# Reading a Minibinder on Acetate–CoA Ligase, One Step at a Time

Acetate–CoA ligase joins acetate to coenzyme A to make acetyl-CoA. The target here is a chordate version of the enzyme, or possibly one domain of it.

Target sequence: MPILNHLVLFSVPQCVLRHHAVADCAVVGQEDALKGHVPFALCVLRDDVKKEEEKILEDIVEQVRNNIGPVAAFQKGVFVKQLPKTRSGKIPRSALSALVSGKPYKITPTIEDASVFKHIEEVLKKN

The binder is a 64-residue minibinder, with two helices joined by a loop.

Starting design: SNPESEETRRLRIAVGEILEALYEFQEEDEEYRAFGLPGYSEERRAALERSIENGERLLRRLDQ

In silico complex, binder last:
């Protein structure tokens, strides 16, 4: 059974992290009325980056297309100041998926700093 | 809050680690289904949810 869509969620963040401007990245599924779910990246830029974010996103999308292929269907993302983490350093992907889909999300008790979610909400509203 | 006993601290840490593992199973199931794979059976998903609920309840009691 093909698992191409599942590989996109695991391969795309690795490819994005290879971009010189990216300090951290999570890729989650965003609900889409036509496609069901599409890949959505939340990226943290390195402190010394001077380039416009729109150009950086275009570079990242092209990098994913070149290294993984156009079937990854990766075109969407935002830049955030930090990603939420659990105490063990894991990214809470279920909560992020709900957040980028505009749905209620659960902040589990294992999450270290819940205020990060509110900051990401603010970024999403501006875009 | 009051200083917690060493035993309570160890239990809180252990329950937290178990919950993180359960959340990861749940996230994997959700991602499989989001991208067209069957994921867990409804019975297994319900059992996982119950385990998470029990762990979260215990953690709340340990934090008091």
């Amino acid at each position: 059974m093909p698992i191409l869509n599942h590989l996109v969620l695991f391969s795309v963040p690795q490819c994005v992290l290879r971009h010189h401007a990216v300090a951290d990245c999570a890729v989650v599924g965003q609900e889409d009325a036509l496609k069901g779910h599409v890949p959505f990246a939340l990226c943290v830029l390195r402190d010394d980056v001077k380039k416009e974010e729109e150009k950086i996103l275009e570079d990242i999308v092209e990098q994913v297309r070149n290294n993984i292929g156009p079937v990854a269907a990766f075109q969407k993302g935002v830049f955030v100041k930090q990603l939420p983490k659990t105490r063990s350093g894991k990214i809470p992907r279920s909560a992020l998926s709900a957040l980028v889909s505009g749905k209620p999300y659960k902040i589990t008790p294992t999450i270290e700093d819940a205020s990060v979610f509110k900051h990401i909400e603010e970024v999403l509203k501006k875009n | 809050s009051n200083p917690e006993s060493e035993e309570t601290r160890r239990l809180r840490i252990a329950v937290g680690e178990i919950l993180e593992a359960l959340y990861e199973f749940q996230e994997e199931d959700e991602e499989y289904r989001a991208f067209g794979l069957p994921g867990y059976s409804e019975e297994r998903r319900a059992a996982l949810e119950r385990s998470i609920e029990n762990g979260e309840r215990l953690l709340r009691r340990l934090d008091q």

The first helix makes most of the contacts. Its acidic residues face a basic stretch of the target: Glu24 pairs with the target's Lys90, while Glu27 and Glu31 pair with its Arg93. Further along, the binder's Phe35 settles among the target's Asn5, Leu9, Gly29, His37 and Val38. The second helix adds Glu56, which pairs with the target's Lys106, and Leu59, which rests on its Pro109.

Everything below is computed: a structure prediction model, not a lab assay, supplies both the poses and the verdicts. Each step applies its mutations to the baseline, the best design so far. A variant predicted to be better becomes the new baseline; otherwise the baseline stays.

## E24D + E27D + P38V

Glu24, on the binder's first helix, rests against the target's Lys90 and forms a salt bridge with it. Glu27, a turn further on, hydrogen-bonds to the backbone of the target's Arg93 and Ser94 and pairs with Arg93's charge. The binder's Pro38, in the loop, has no steady target contact. Do these mutations render the binder less effective at binding the target?

Yes, less effective, by prediction. Asp24 keeps its salt bridge but no longer rests against Lys90. Asp27 still hydrogen-bonds to Arg93 and Ser94 but loses the salt bridge with Arg93. Asp is one carbon shorter than Glu, so reduced reach is a plausible reason, though the mutations were not separated.

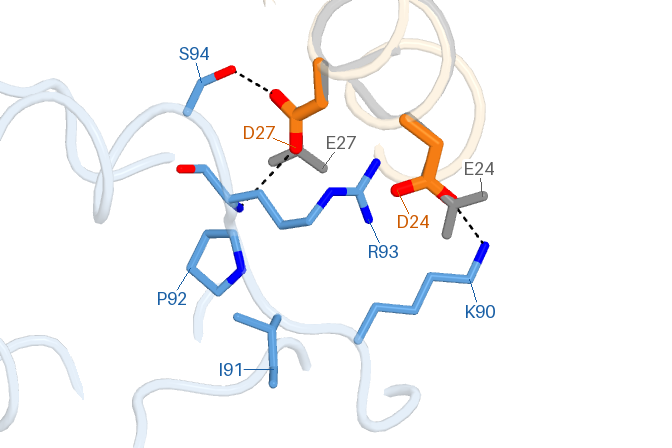
E24D and E27D beside the target's Lys90, Ile91, Pro92, Arg93 and Ser94, with the old side chains in gray, the new ones in orange and the target's residues in blue. Here and below, any dashes link polar atoms that lie close in one sampled model; the discussion ignores those that don't recur across predictions.

## E30D + Y32F + E56G

In the baseline, the binder's Glu30 hydrogen-bonds to the target's Ser94, and Tyr32 rests against its His6. On the second helix, Glu56 pairs with the target's Lys106 and touches Pro109. Is the combination beneficial, detrimental or neutral?

Detrimental, and by a wide margin, according to the model. It finds no dependable placement for the variant, so there are no new contacts to read. E56G removes a whole charged side chain opposite a lysine, which may contribute, but nothing here isolates it.

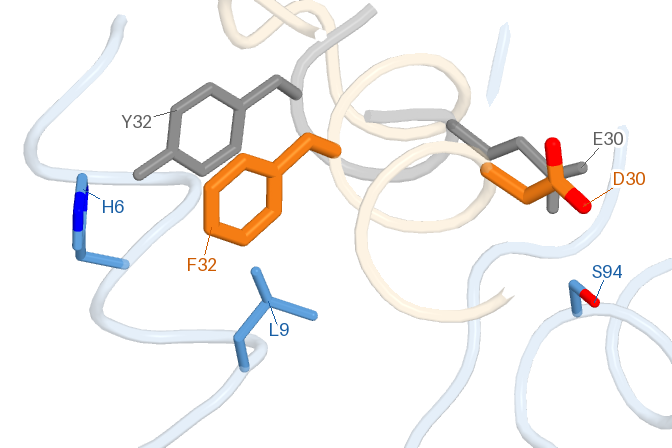
Y32F and E30D near the target's His6, Leu9 and Ser94.

## E20D + A34K + F35Y

The binder's Glu20 hydrogen-bonds to the target's Thr86 and Ser88 and also touches Thr110. Ala34 uses its backbone to hydrogen-bond to the target's His37, and Phe35 fills the largely nonpolar patch described above. Is the binder expected to bind the target better with all three changed?

No, far worse. Again the predicted pose is too uncertain to interpret. One possible reason is that Tyr35 brings a polar hydroxyl into a spot where Phe35 offered a plain aromatic ring. A34K and E20D changed at the same time, so the blame can't be assigned.

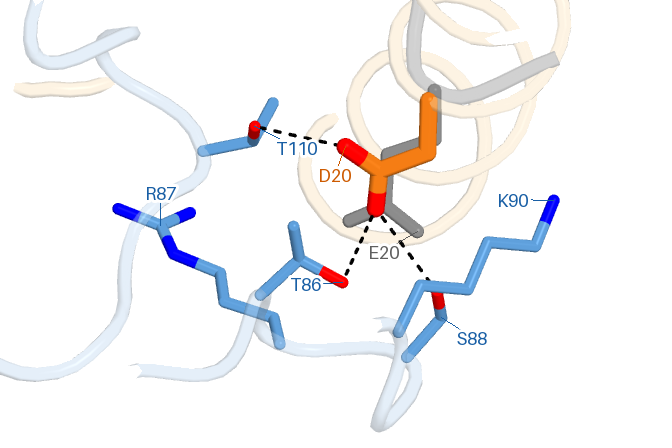
E20D near the target's Thr86, Arg87, Ser88, Lys90 and Thr110.

## E31V + Y32R + E56D

Glu31, on the binder's first helix, touches the target's Leu9 and forms a salt bridge with Arg93. Its neighbor Tyr32 rests against the target's His6, and Glu56 pairs with Lys106. Do these mutations leave the binder less effective at binding the target?

Yes, much less effective in the model's estimate, with no trustworthy pose to examine. Charge offers a reasonable inference: Val31 can't pair with the target's Arg93, and Arg32 adds a positive charge to a neighborhood that already has one. How much each mutation matters stays unknown.

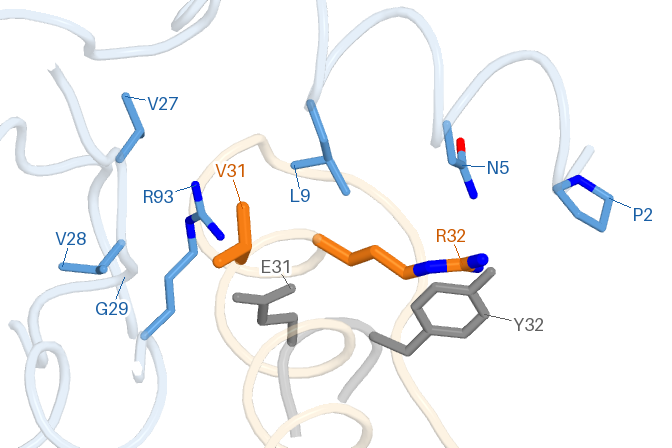
E31V and Y32R near the target's Pro2, Asn5, Leu9, Val27, Val28, Gly29 and Arg93.

## I18L + E20S + E30R

Ile18 has no steady contact with the target. Glu20 does, hydrogen-bonding to the target's Thr86 and Ser88, and so does Glu30, which hydrogen-bonds to Ser94. Which label fits this set: beneficial, detrimental or neutral?

Detrimental, with a large predicted loss. The model can't place the variant reliably. The set removes one negative charge and reverses another on the helix facing the target's Lys90 and Arg93, which probably weakens the attraction, though the mutations were only seen together.

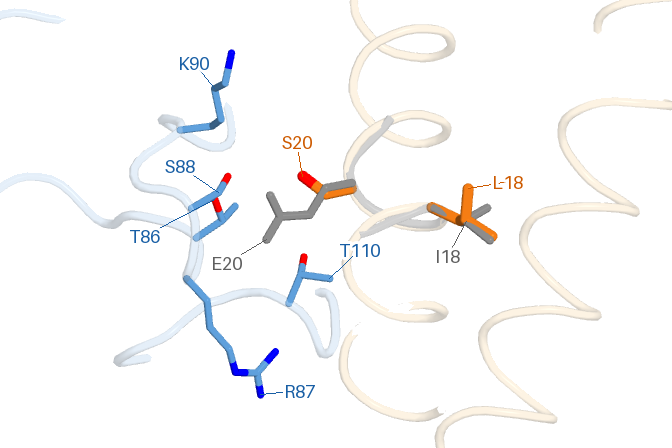
E20S and I18L, with the variant laid onto the earlier design's pose, near the target's Thr86, Arg87, Ser88, Lys90 and Thr110.

## E20D + A34E + L59M

E20D returns with different partners. The binder's Glu20 holds the target's Thr86 and Ser88, Ala34 hydrogen-bonds through its backbone to His37, and Leu59, on the second helix, rests on Pro109. Does the binder bind the target better with these mutations?

No, about the same, as far as the prediction can tell. Asp20 keeps the hydrogen bonds to Thr86 and Ser88, adds one to Thr110 and now touches Lys90. Glu34 still sits against His37 but without the backbone hydrogen bond, and Met59 stays on Pro109. Nearby, the binder's Leu19 gains contact with Thr110 as Tyr23 loses it. Gains and losses may simply offset each other.

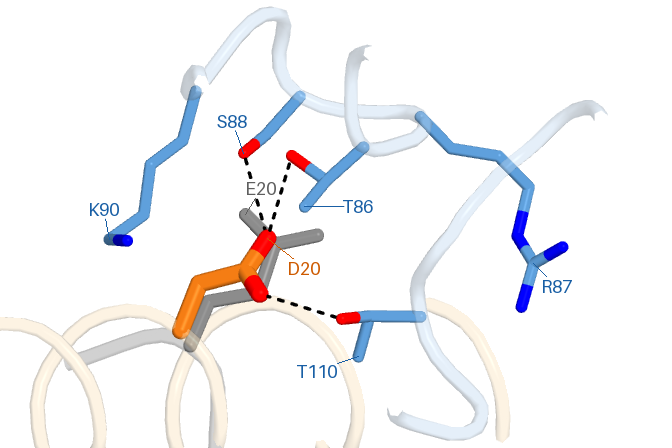
E20D near the target's Thr86, Arg87, Ser88, Lys90 and Thr110.

## E56F + L59M

Both positions are on the binder's second helix. Glu56 pairs with the target's Lys106 and touches Pro109, where Leu59 also rests. Does this pair of mutations render the binder less effective at binding the target?

Yes, far less effective, by prediction, and the pose can't be trusted. L59M was part of the previous, roughly neutral set, so suspicion leans toward E56F. Phe has no charge to offer the target's Lys106, a likely reason but not a proven one.

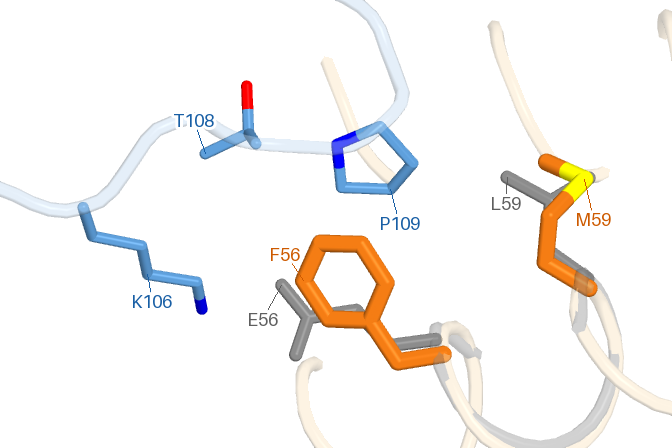
E56F and L59M, with the variant laid onto the earlier design's pose, near the target's Lys106, Thr108 and Pro109.

## E24L + Y32F

Glu24 forms its salt bridge with the target's Lys90, and Tyr32 rests against His6. Both mutations leave a less polar side chain. Would you call the pair beneficial, detrimental or neutral?

Detrimental, the model predicts, and this time the pose is readable. Leu24 has no steady target contact, while Phe32 still rests against His6. The lost charge pairing with Lys90 is therefore the more visible cause, although Tyr32's missing hydroxyl can't be ruled out.

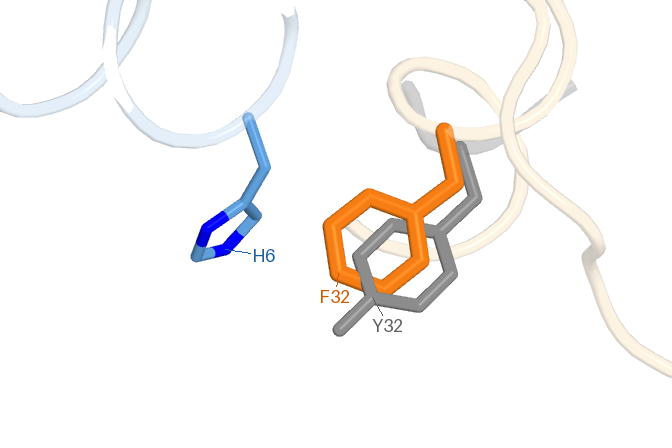
Y32F beside the target's His6.

## V15A + E20D

Val15, on the binder's first helix, has no steady target contact. Glu20 hydrogen-bonds to the target's Thr86 and Ser88 and rests near Thr110. Does the binder bind the target better with these two mutations?

Yes, better, in the computed ranking, so both carry forward into the new baseline. Asp20 hydrogen-bonds to Thr86, Ser88 and Thr110 and touches Lys90, while Leu19 takes over Tyr23's contact with Thr110. The same changes appeared in the roughly neutral E20D set, so these contacts alone don't explain the gain. Ala15 still touches nothing steadily, and its share is unclear.

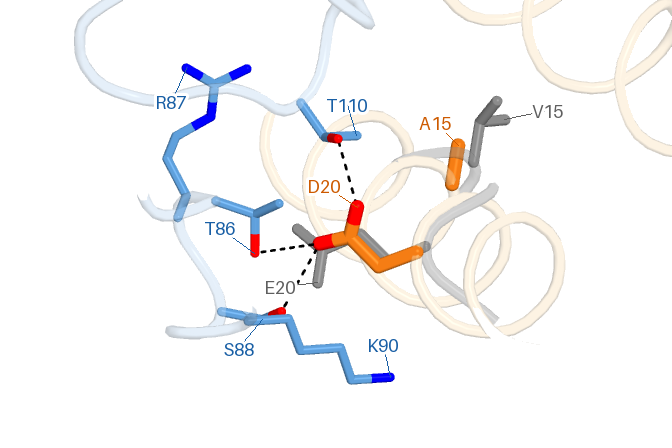
E20D and V15A near the target's Thr86, Arg87, Ser88, Lys90 and Thr110.

## D20Q + E31D

The binder's Asp20 now holds the target's Thr86, Ser88 and Thr110 by hydrogen bonds. Glu31 touches Leu9 and pairs with Arg93. Do these mutations make the binder less effective at binding the target?

Yes, much less effective, the model expects, and it offers no firm pose. Gln is close to Glu in size but uncharged, so losing the negative charge near the target's Lys90 may hurt. E31D, which shortens another acid, could matter just as much.

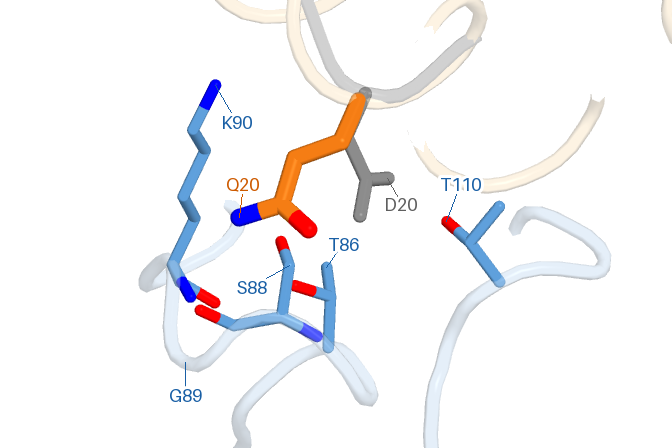
D20Q, with the variant laid onto the earlier design's pose, near the target's Thr86, Ser88, Gly89, Lys90 and Thr110.

## D20S + I52Y

Asp20 is the same hydrogen-bonding residue as before. Ile52, on the binder's second helix, only grazes the target's Lys106. Is swapping both beneficial, detrimental or neutral?

Detrimental, by a large predicted margin, with the binding pose left unresolved. Ser20 is small and uncharged, so it gives up the acid's attraction to Lys90. That fits the result, but Tyr52 is much bulkier than Ile and may share the blame.

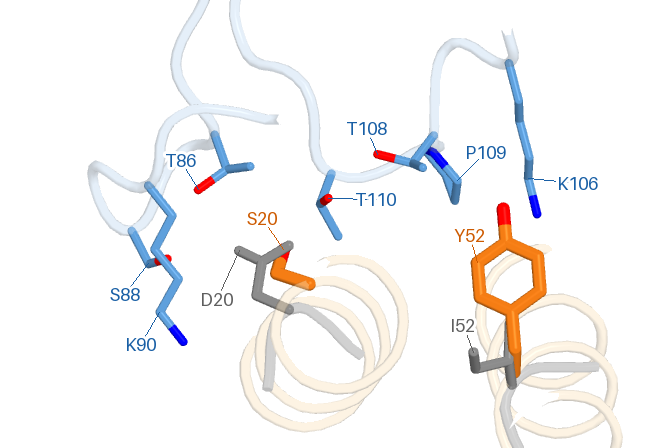
D20S and I52Y, with the variant laid onto the earlier design's pose, near the target's Thr86, Ser88, Lys90, Lys106, Thr108, Pro109 and Thr110.

## L19K + L37M

The binder's Leu19 touches the target's Thr110. Leu37, in the loop after the first helix, rests against Ile3. Is the binder predicted to bind the target better with both replaced?

No, far worse, and no pose stands out as believable. Lys19 adds a positive charge facing a target surface already rich in lysine and arginine, which is a plausible source of repulsion. L37M is a milder swap on paper, but the step doesn't clear it.

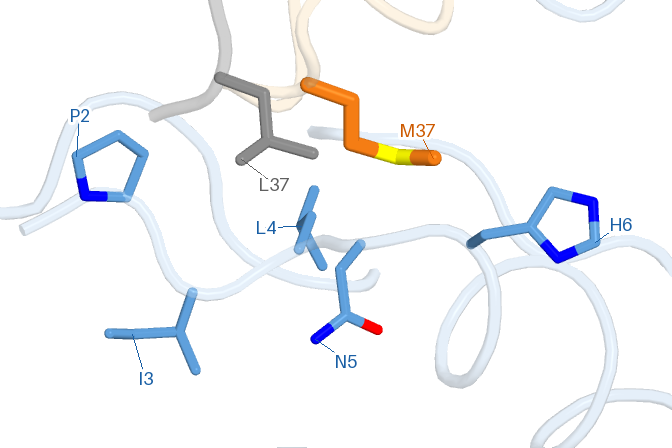
L37M near the target's Pro2, Ile3, Leu4, Asn5 and His6.

## L19T + A34H + L59Y

Leu19 touches the target's Thr110, Ala34 hydrogen-bonds to His37 through its backbone, and Leu59 rests on Pro109. Do these mutations render the binder less effective at binding the target?

No, more effective, by prediction, and all three join the baseline. Tyr59 stays on Pro109, reaches Thr110 and hydrogen-bonds to Arg87. His34 keeps a hydrogen bond and contact with His37, while Thr19 loses its steady contact. Elsewhere, the binder's Glu24 gains a salt bridge with Arg93, although its Arg12 now sits near the like-charged Arg87. Tyr59's ring and hydroxyl, which allow both packing and hydrogen bonding, are a likely part of the gain.

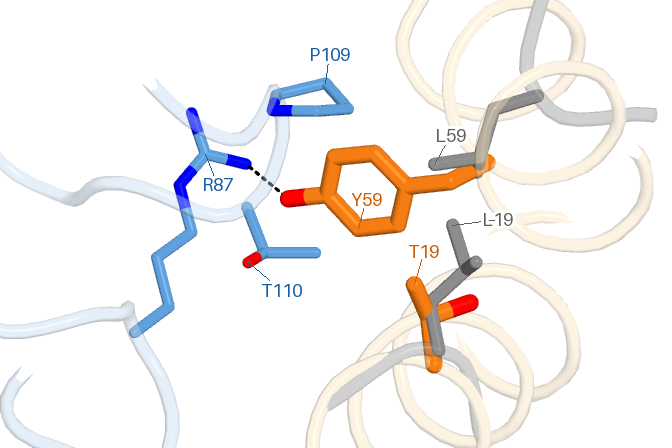
L59Y and L19T near the target's Arg87, Pro109 and Thr110.

## Y23Q + G36D

Tyr23, on the binder's first helix, rests against the target's Lys90 and Thr108 and hydrogen-bonds to Thr108. Gly36, in the loop, just brushes Pro2. Is this pair beneficial, detrimental or neutral?

Detrimental, in the model's view. Gln23 still touches Lys90 but loses Thr108 altogether, while Asp36 does no more than Gly36 did. The hydrogen bonds from the binder's Glu30 to Ser94 and from His34 to His37 also disappear, though Glu27 gains one to Ser94. The loss of Tyr23's aromatic ring is a reasonable explanation, with G36D's part unresolved.

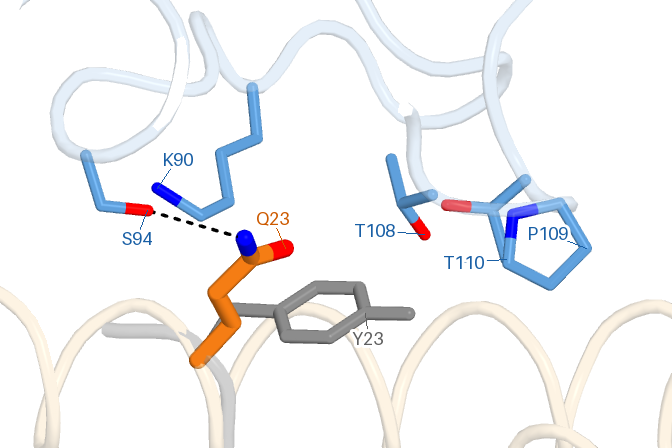
Y23Q near the target's Lys90, Ser94, Thr108, Pro109 and Thr110.

## F35M + L37I + E56K

Phe35 sits among the target's Asn5, Leu9, Gly29, His37 and Val38. Leu37 touches Ile3 and His6, and Glu56 pairs with Lys106. Does the binder bind the target better with these three mutations?

No, far worse, according to the prediction. Met35 keeps only Asn5, Ile37 has no steady contact, and Lys56 still touches Pro109 but has no salt bridge. The binder's Glu24 and Glu27 also lose salt bridges, with Arg93 and Lys90 respectively. Putting Lys56 opposite the target's Lys106 sets like charges against each other, probably one cause among several.

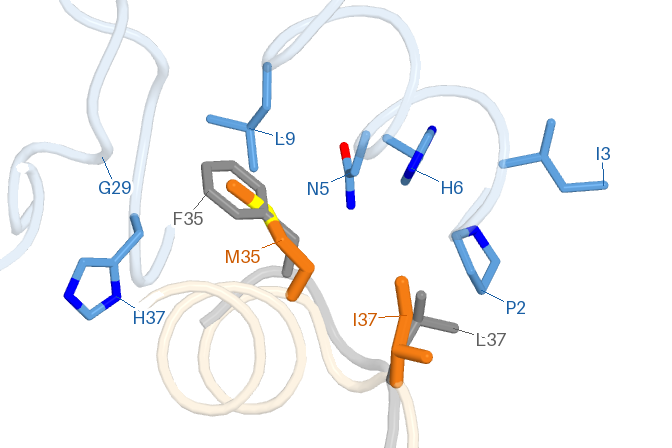
F35M and L37I near the target's Pro2, Ile3, Asn5, His6, Leu9, Gly29 and His37.

## G16A + H34A + F35Y

Gly16 only grazes the target's Thr110. His34 hydrogen-bonds to His37 and rests against it, and Phe35 fills its usual patch. Do these mutations weaken the binder's hold on the target?

Yes, it is predicted to be less effective. Ala16 now touches Thr110 properly, and Ala34 keeps contact with His37 while hydrogen-bonding through its backbone. Tyr35 shifts its contacts, gaining Pro2 and Leu4 but losing Gly29 and Val38. The added hydroxyl may suit this patch poorly, but the contacts don't settle the matter.

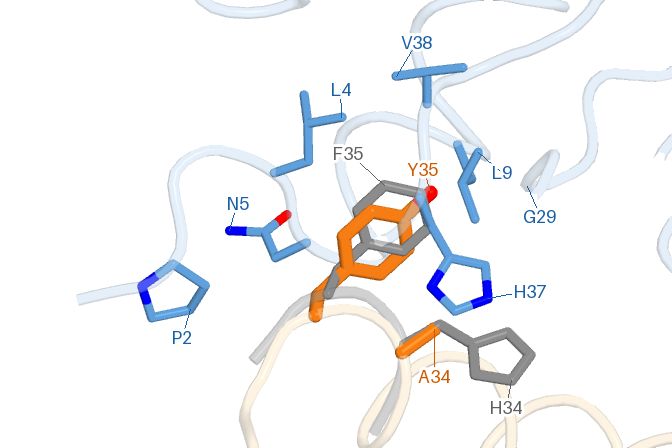
F35Y and H34A near the target's Pro2, Leu4, Asn5, Leu9, Gly29, His37 and Val38.

## D20L + E31D + D63E

Asp20 hydrogen-bonds to the target's Thr86, Ser88 and Thr110. Glu31 pairs with Arg93, and Asp63, near the end of the binder's second helix, pairs with Arg87. Is the set beneficial, detrimental or neutral?

Detrimental, with a steep predicted drop and no settled pose. Leu20 can neither hydrogen-bond through its side chain nor offer a charge to Lys90, so it is a natural suspect. The changes in acid length at 31 and 63 remain untested on their own.

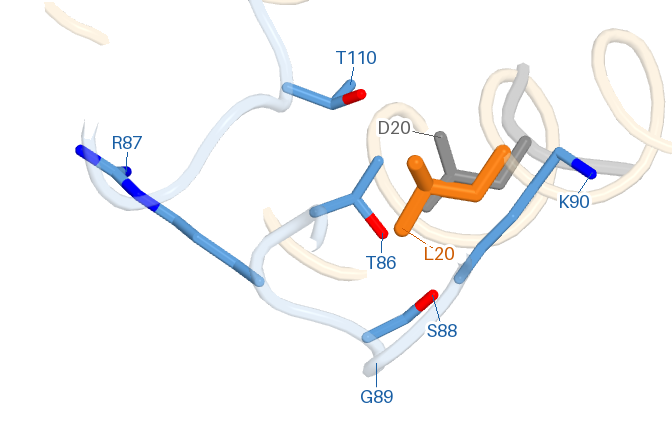
D20L, with the variant laid onto the earlier design's pose, near the target's Thr86, Arg87, Ser88, Gly89, Lys90 and Thr110.

## E31W + F35H

Glu31 touches the target's Leu9 and pairs with Arg93. One turn along the helix, Phe35 sits in its patch around Leu9 and His37. Does the binder bind the target better with both changed?

No, far worse, by the model's reckoning, and the variant's position stays unclear. Trp31 is large and carries no negative charge for Arg93, which may explain part of the loss. His35 is also more polar than Phe, so the two effects can't be told apart.

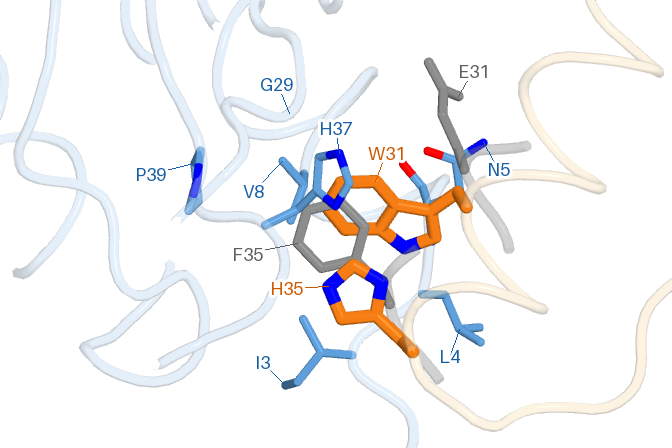
F35H and E31W near the target's Ile3, Leu4, Asn5, Val8, Gly29, His37 and Pro39.

## E30Y + E56L

Glu30 hydrogen-bonds to the target's Ser94. Glu56 pairs with Lys106 and touches Pro109. Do these mutations render the binder less effective at binding the target?

Yes, far less effective, the model predicts, again without a usable pose. Both remove a negative charge from a binder facing a basic surface, a sensible but unproven reason for the drop.

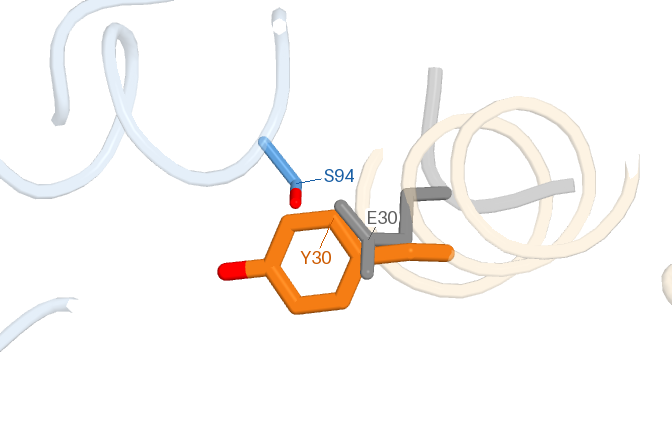
E30Y beside the target's Ser94.

## The best design

The best design is the baseline set by L19T + A34H + L59Y. It differs from the start by V15A, L19T, E20D, A34H and L59Y, and is predicted to be far better, with a confident pose.

Final design: SNPESEETRRLRIAAGEITDALYEFQEEDEEYRHFGLPGYSEERRAALERSIENGERLYRRLDQ

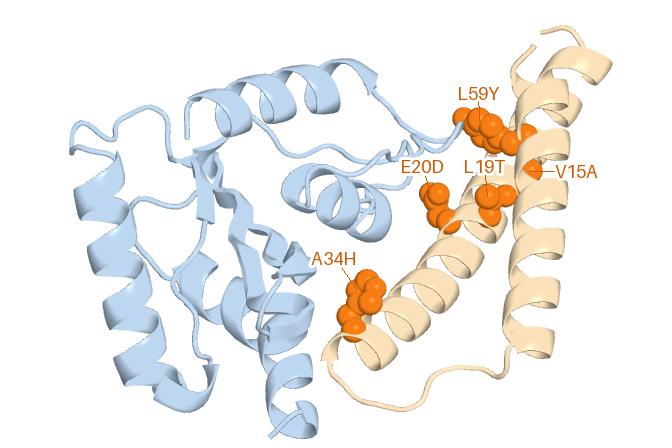
The whole final complex, with the target in pale blue, the binder in pale orange and the side chains that differ from the start as orange spheres.

## What this target wants from a binder

The predictions favor a negatively charged first helix against the target's Lys90 and Arg93. Keep Glu at 24, 27, 30 and 31: every set that altered one of them ranked worse, including those that merely shortened it to Asp. Position 20 is different. Asp appears in a better set, a neutral one and a much worse one, so it seems acceptable in the right company, while Ser, Gln and Leu appear only in much worse sets.

Aromatic residues matter too. Tyr23 reaches the target's Thr108, and Tyr32 rests on His6; replacements at either place went with losses. Phe35 looks best left alone, since Tyr, Met and His all came with worse results. Leu37 is also worth keeping, though its replacements were never tried alone.

On the second helix, keep Glu56 opposite the target's Lys106; no set that changed it did well. Tyr59 looks promising because it can rest on Pro109 and hydrogen-bond to Arg87. His34 arrived in the same successful set, so its own value is less certain. Avoid adding positive charge against this basic surface: Lys or Arg at 19, 30, 32, 34 or 56 came only with large predicted losses.

Most mutations were tested in company, so these are leanings, not rules, and whether the final design truly binds remains unknown.